# Minibinder designs against a MerR family regulator

The target was a MerR family DNA-binding transcriptional regulator.

Target sequence: MRITEAAKRLGMSPRMLRYREALGLLPPVREQGAHRRFGPEELAAVAQGVELEKRFDVSPAELAFALRVLSEPAVAAAVRDLGVRIGRIQVPRRALDFEKEKALRLLRPSGGAQQAGARDRPRPGRA

Starting binder: MSLLEELEELHDEIAEFKEKDLEEFEEMLEEADSEEERKAIRKGMREVLGQQGMLLRIIAVAIYILEMQ

A model of the two together, with the target as the first chain:
Amino acid sequence: MRITEAAKRLGMSPRMLRYREALGLLPPVREQGAHRRFGPEELAAVAQGVELEKRFDVSPAELAFALRVLSEPAVAAAVRDLGVRIGRIQVPRRALDFEKEKALRLLRPSGGAQQAGARDRPRPGRA
Amino acid sequence: MSLLEELEELHDEIAEFKEKDLEEFEEMLEEADSEEERKAIRKGMREVLGQQGMLLRIIAVAIYILEMQ
Repeated sequence: MRITEAAKRLGMSPRMLRYREALGLLPPVREQGAHRRFGPEELAAVAQGVELEKRFDVSPAELAFALRVLSEPAVAAAVRDLGVRIGRIQVPRRALDFEKEKALRLLRPSGGAQQAGARDRPRPGRA
Repeated sequence: MSLLEELEELHDEIAEFKEKDLEEFEEMLEEADSEEERKAIRKGMREVLGQQGMLLRIIAVAIYILEMQ
């Protein structure tokens, strides 16, 4: 079927279907003459993706990125590095110090912390 | 260690950091002396927790896909 019918069956605009295609969220669509043809495999892939987007509250771009995490070790390593750096914030006592500390944390190489279980850092949640 | 185990460990680690950061932001808001200070804290809170939340959702969907393979 053509993109306009496929998009209608999926409950989205043709533009949104092309966007998901460009992100790699469906198998490559074969051209037949001057027209791109969508089959059952392409429709099922998009429908599964839309379900995952809703279930996990992710955008099409975020879903595509998750697929890259699975397929590209360099992407998985980058996500790990970012996740560790973001999750190591030390909370300053004043808001001005918070912005400074956030910036310093992002500039540090991994391992600037201190980590897990260290006694020398008091728990901030003493309330 | 398998990719699945790596992603599960990373998910848990980020989730723990997010929980601790949320507690710390709440304490900062209680101690704040001005509305300008509270606005700065809330802005930082949205940025940090939002970034952690986005990564957690991306990792969660990656784990789910990997388990279904």

All structures and effects on binding were computed predictions, not measurements.

## The helical interface and its margins

The first design was V48I+A60V+A62E. Val48 had grazed target Ile86 and Ile89, Ala60 had rested on target Phe56, and Ala62 on target Leu70. Grafting these changes onto the starting binder greatly loosened its predicted grip, leaving no reliable pose. A charge beside the target's leucine may have contributed.

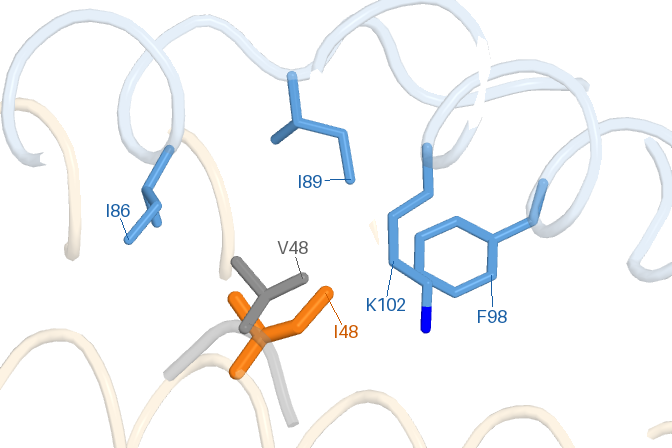
V48I overlaid on the starting pose near target Ile86 and Ile89, with the old side chain gray, the new one orange and target residues blue. Only one of the repeated predictions is pictured each time, with dashes for its possible hydrogen bonds; the discussion ignores those that don't recur across predictions.

F25L+R57Q altered Phe25, which had no stable target contact, and Arg57, which lay against target Asp57 and hydrogen-bonded to its backbone. When the pair was introduced, predicted binding declined sharply. The complex became uncertain, possibly because the shorter, neutral glutamine could not replace arginine beside an aspartate.

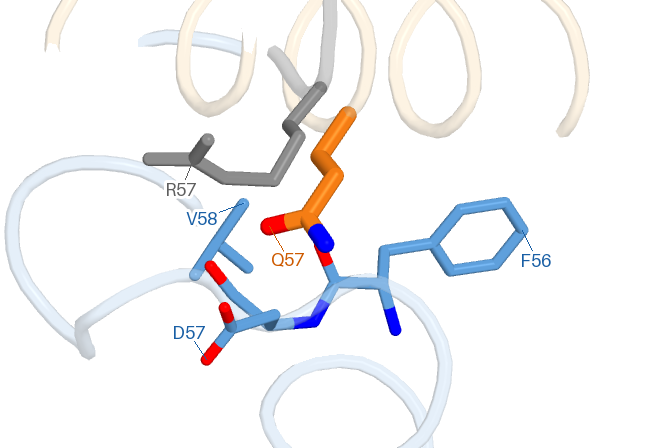
R57Q overlaid on the starting pose near target Phe56, Asp57 and Val58.

E24T+M28N+A62P replaced Glu24, which lacked steady contacts, Met28, which touched target Pro92, and Ala62, next to target Leu70. The combination was a predicted gain for binding and became the incumbent. In a shifted pose, Thr24 and Phe25 met target Val91, Asn28 brushed target residues 91–93, and Pro62 covered target Val69 and Leu70. Val61 gained target Ala66, but it and Ile65 left target Leu52, and Tyr64 lost its hydrogen bond to target Arg55. The new nonpolar contacts may have outweighed these losses, though no change was isolated.

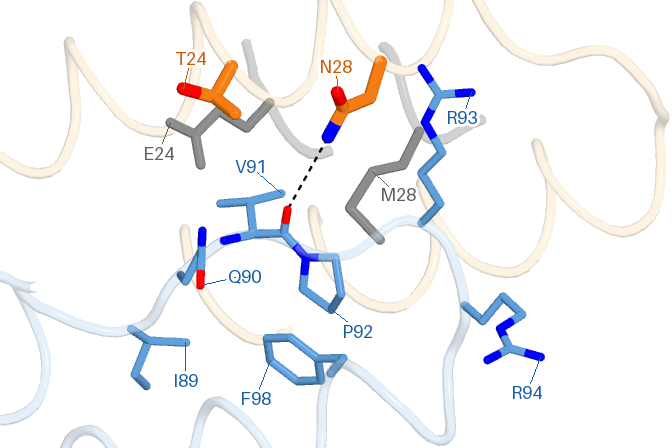
M28N and E24T beside target Val91, Pro92 and Arg93.

I41E changed a second-helix isoleucine with no lasting target contact. Grafting it onto the incumbent weakened the modelled grip severely, and no dependable pose remained. Contacts did not explain this; the isoleucine may have supported the binder's own fold.

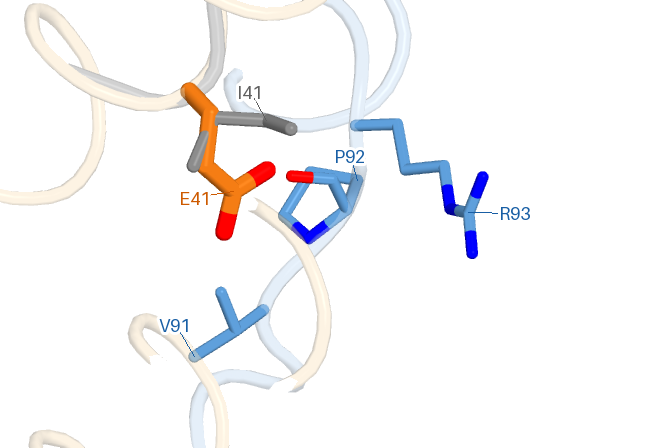
I41E overlaid on the incumbent's pose near target Val91, Pro92 and Arg93.

E47Y+I58N replaced Glu47, which made no steady contact, and Ile58, which nestled against target Glu62, Phe65 and Ala66. With both introduced, predicted binding fell steeply and the binder's placement became doubtful. A polar amide probably suited this largely nonpolar patch poorly.

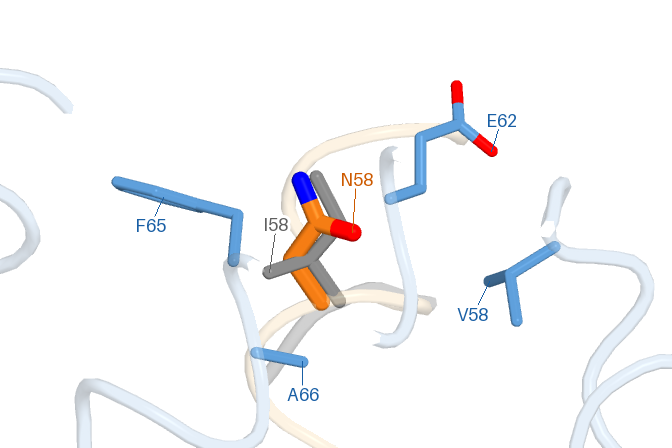
I58N overlaid on the incumbent's pose near target Glu62, Phe65 and Ala66.

E6K+I41V altered Glu6, which just reached target Arg80, and Ile41, which had no regular target partner. The pair was a large predicted loss, with no credible pose. Either repulsion between lysine and arginine or reduced packing within the binder could have been responsible.

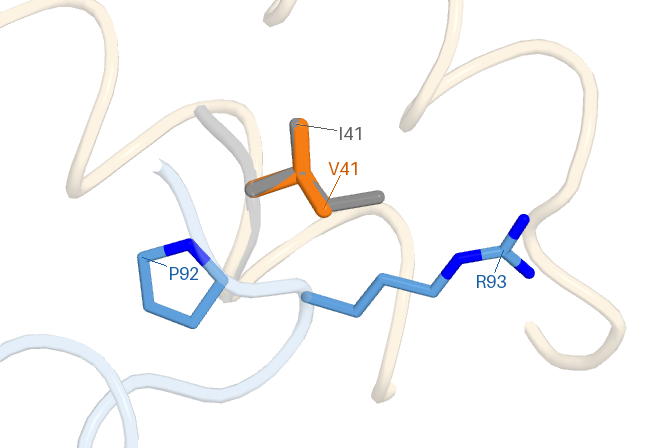
I41V overlaid on the incumbent's pose near target Pro92 and Arg93.

E6D+I14T+V61W changed Glu6 again, along with Ile14, on target Gly83, and Val61, on target Phe56 and Ala66. Adding all three greatly loosened the predicted grip. No pose was trustworthy, perhaps because tryptophan was too bulky for the valine's site.

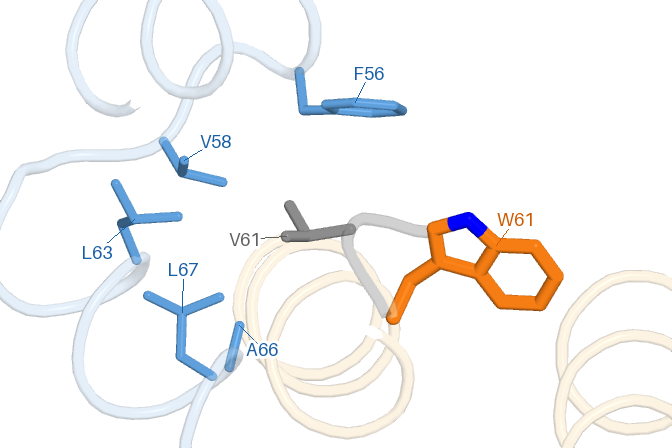
V61W overlaid on the incumbent's pose near target Phe56, Leu63 and Ala66.

In E37H+L55F+I65A, Glu37 had lacked stable contacts, Leu55 had skimmed target Val79 and Gly83, and Ile65 had leaned on target Leu70. When these changes were introduced, computed binding dropped markedly and the pose was unresolved. Crowding by phenylalanine or a gap left by alanine may have spoiled the fit.

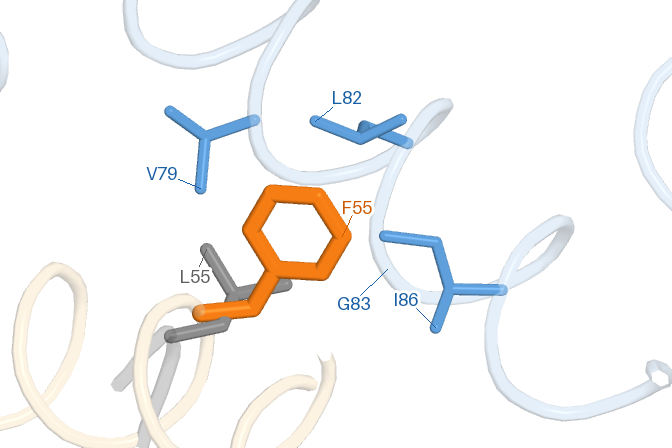
L55F overlaid on the incumbent's pose near target Val79, Leu82 and Gly83.

F25L+L66P replaced Phe25, now against target Val91, and Leu66, against target Leu70. The design was a major predicted loss, without a reliable complex. Proline cannot donate a backbone hydrogen bond and may have distorted the helix, although Pro62 had been accommodated and F25L had also featured in an earlier loss.

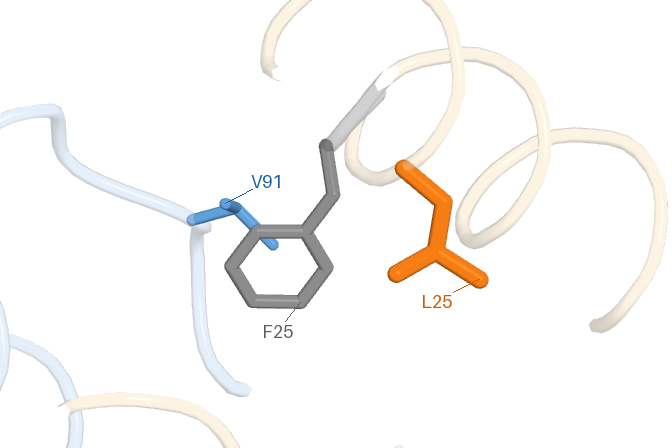
F25L overlaid on the incumbent's pose beside target Val91.

## The target's loop and neighbouring helices

F17N replaced a phenylalanine lying on target Gly87. Grafting it onto the incumbent tightened the predicted grip, and it was carried forward. Asn17 kept that contact and hydrogen-bonded to the glycine's backbone, while a shift in pose restored the bond from Tyr64 to target Arg55. Glycine leaves its backbone accessible, which probably favored an amide over a ring.

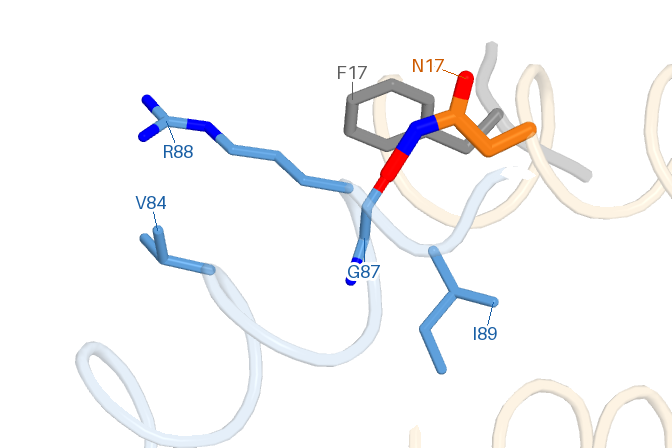
F17N beside target Gly87, Arg88 and Ile89.

E6K, tested alone, changed a glutamate that now formed a salt bridge with target Arg80. When it was introduced, predicted binding declined. Lys6 found no steady partner, and the pose moved, bringing Glu37 to target Arg94 and Gln51 to target Ile86. These contacts apparently did not make up for the lost charge pair.

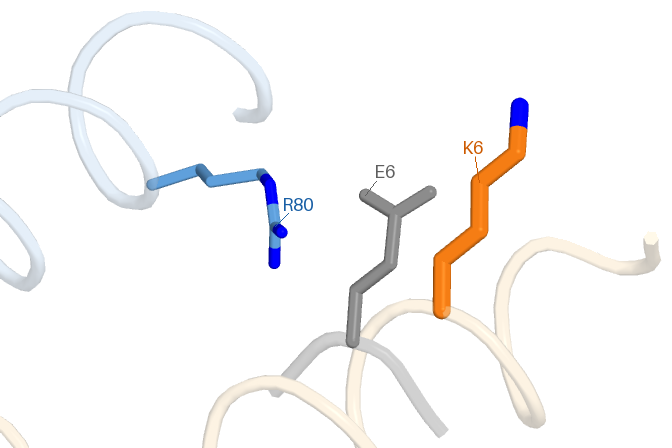
E6K beside target Arg80.

N28A+V61E replaced Asn28, which touched target Arg94 and hydrogen-bonded to its backbone and that of target Pro92, and Val61, on target Phe56 and Ala66. This was a large predicted loss that left the pose uncertain. Alanine lacked the bonding amide, and glutamate probably put a charge in a nonpolar site.

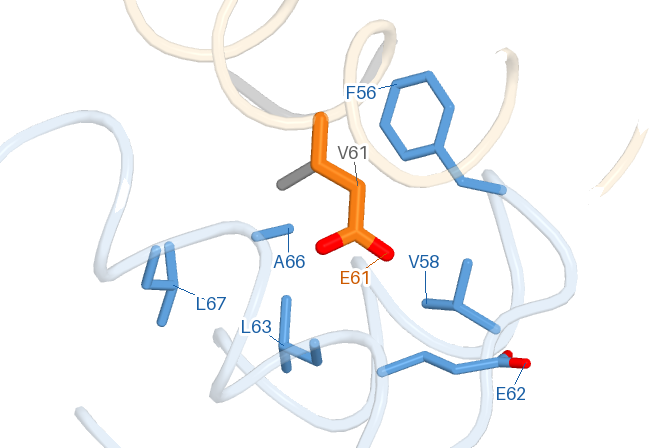
V61E overlaid on the incumbent's pose near target Phe56, Glu62 and Ala66.

A40G trimmed an alanine with no consistent target contact. The change left the predicted grip about the same and was not retained. The pose shifted and Gly40 grazed target Ala95, suggesting that the methyl group mattered little.

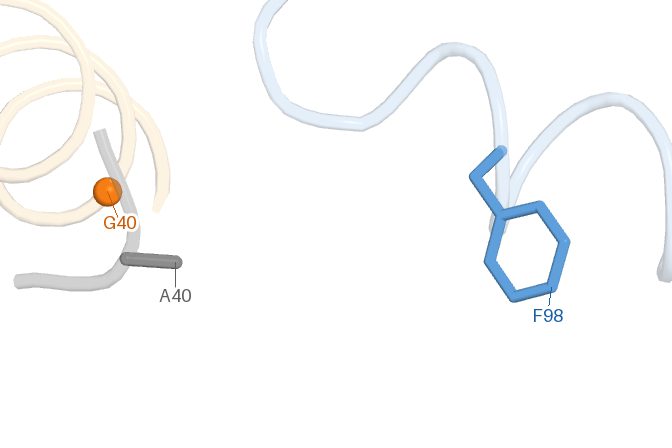
A40G near target Phe98.

D21N+E27R altered Asp21, against target Val91, and Glu27, in faint contact with target Arg93. With the pair introduced, predicted binding improved, making this the incumbent. Asn21 hydrogen-bonded to the backbone of target Ile89 and Val91, while Arg27 lay against target Arg93 despite their like charges. Asn17 and Gln52 gained backbone bonds to target Ile89 and Ile86, respectively, and Tyr64 lost its bond to target Arg55. Asparagine, unlike aspartate, can both donate and accept hydrogen bonds, which may have helped, but neither change was tested alone.

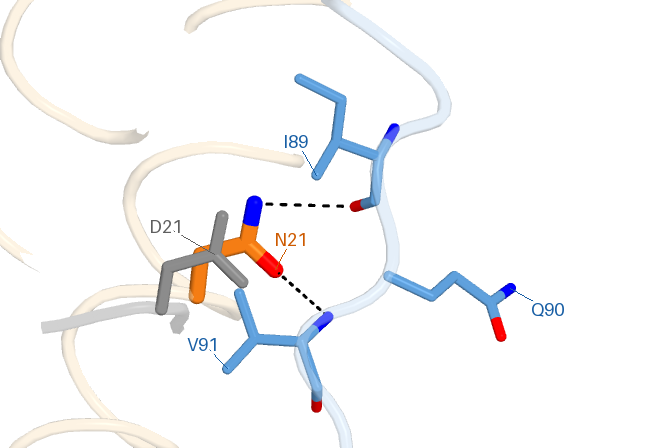
D21N beside target Ile89, Gln90 and Val91.

L22R+E37Q+P62A changed Leu22, which had no steady partner, Glu37, salt-bridged to target Arg94, and Pro62, on target Val69 and Leu70. The set was a heavy predicted loss. Arg22 found no partner, Gln37 moved to target Ala95 and Glu99, and Ala62 kept only target Leu70. Phe25 and Ile41 gained target contacts, but Glu13 lost a salt bridge to target Arg88, Asn17 lost its bond to target Ile89, and Glu36 approached the like-charged target Glu99. Poorer charge pairing probably contributed.

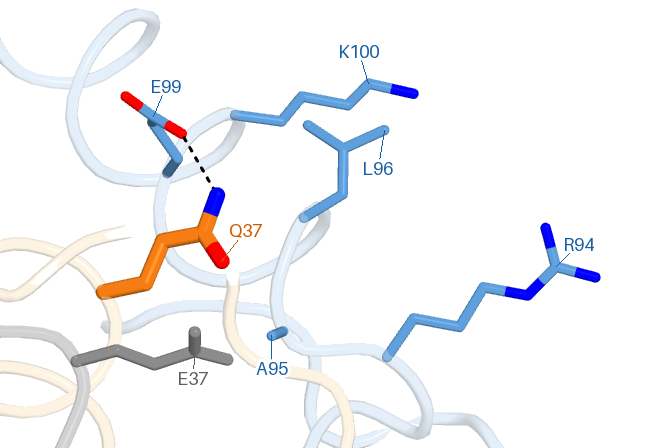
E37Q near target Arg94, Ala95 and Glu99.

## The binder's N-terminal region

S2T changed a serine with no stable target contact. Grafting it onto the incumbent left the predicted grip essentially unchanged, and it was not kept. Thr2 likewise stayed clear of the target.

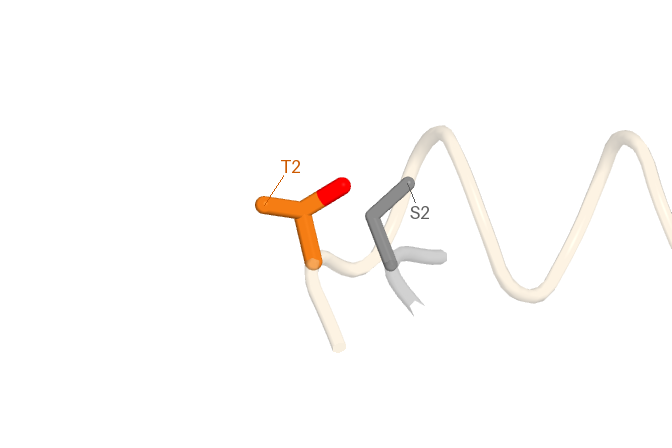
S2T, with no target residue close enough to be drawn.

E6H+L7Y replaced Glu6, paired with target Arg80, and Leu7, against target Val69. When both were introduced, predicted binding declined sharply. His6 touched target Arg80 without a salt bridge, and Tyr7 contacted target Val69 and Arg80 while hydrogen-bonding to the backbone of target Ala76. Val61 gained target Leu63, but Leu10 left target Val79. As with E6K, losing the negative charge was a plausible cost, perhaps compounded by tyrosine's bulk.

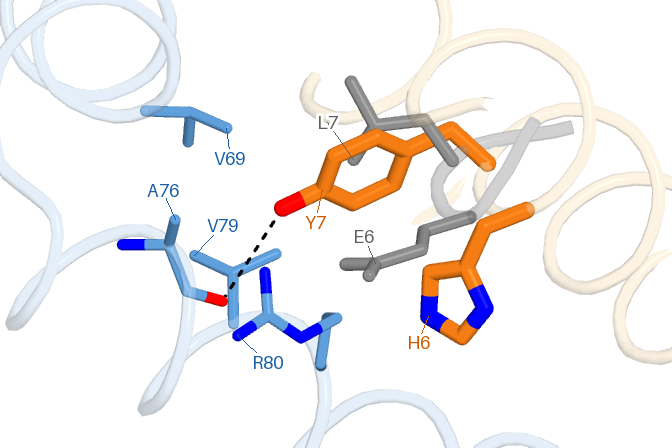
L7Y and E6H near target Val69, Ala76, Val79 and Arg80.

I14Q replaced the isoleucine on target Gly83. It was a predicted loss for binding. Gln14 kept the contact, but the pose shifted: Leu10 traded target Gly83 for Arg80, Glu13 lost its salt bridge to target Arg88, and Asn17 lost its bond to target Gly87. A nonpolar side chain may have seated the helix better, consistent with the earlier loss involving I14T.

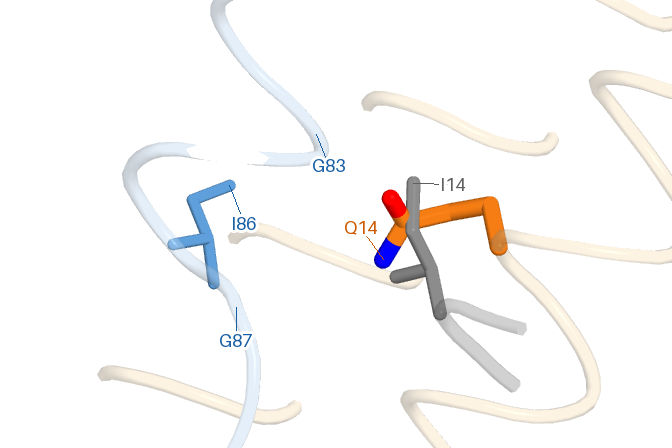
I14Q beside target Gly83, Ile86 and Gly87.

L10F+R27S+I59K changed Leu10, on target Val79 and Gly83, Arg27, on target Arg93, and Ile59, also on target Val79. Together they greatly loosened the predicted grip, and no convincing pose emerged. Extra bulk and a positive charge around the target's valine may have disrupted packing.

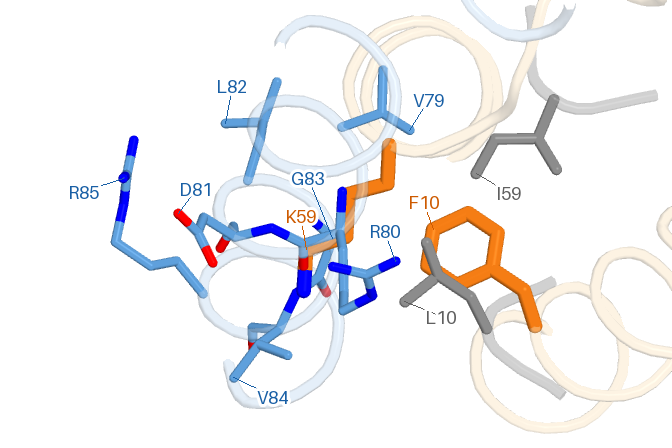
L10F and I59K overlaid on the incumbent's pose near target Val79, Leu82 and Gly83.

## The overall interface

The best design carried F17N+D21N+E24T+E27R+M28N+A62P. It had a confidently modelled interface and was predicted to bind far better than the starting binder.

Final binder: MSLLEELEELHDEIAENKEKNLETFERNLEEADSEEERKAIRKGMREVLGQQGMLLRIIAVPIYILEMQ

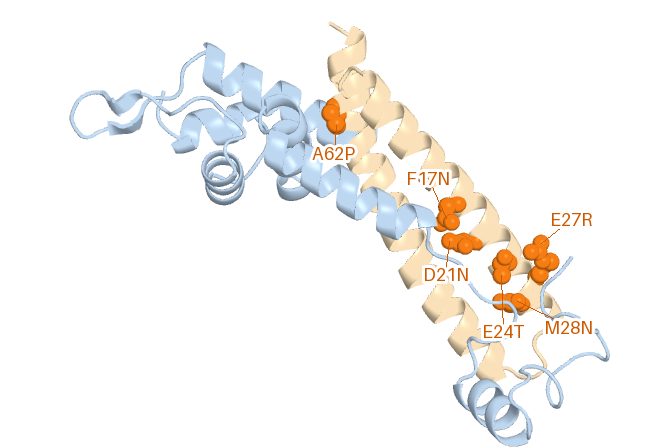
The final complex, with the target pale blue, the binder pale orange and side chains differing from the start as orange spheres.

The predictions favored nonpolar side chains of modest size against the target's helices: Leu10, Ile14, Leu55 and Ile59 along target Val79–Ile86, and Ile58, Val61, Pro62, Ile65 and Leu66 across target Phe56 and Phe65–Leu70. Added charge or bulk at these sites accompanied losses, though always in combination with other changes.

Along target Gly87–Arg94, they favored asparagines at binder positions 17, 21 and 28 for backbone hydrogen bonding, with Thr24 and Phe25 covering target Val91; only Asn17 was shown to help on its own. Acidic residues complemented the target's arginines: Glu6 met Arg80, Glu13 met Arg88, Glu31 met Arg93, and Asp33 and Glu37 met Arg94. Binder Arg57 bonded to the backbone of target Asp57.

The single changes the predictions disfavored were charge reversal at binder position 6, a polar residue at 14, and a glutamate in place of Ile41, even though that isoleucine had no steady target contact.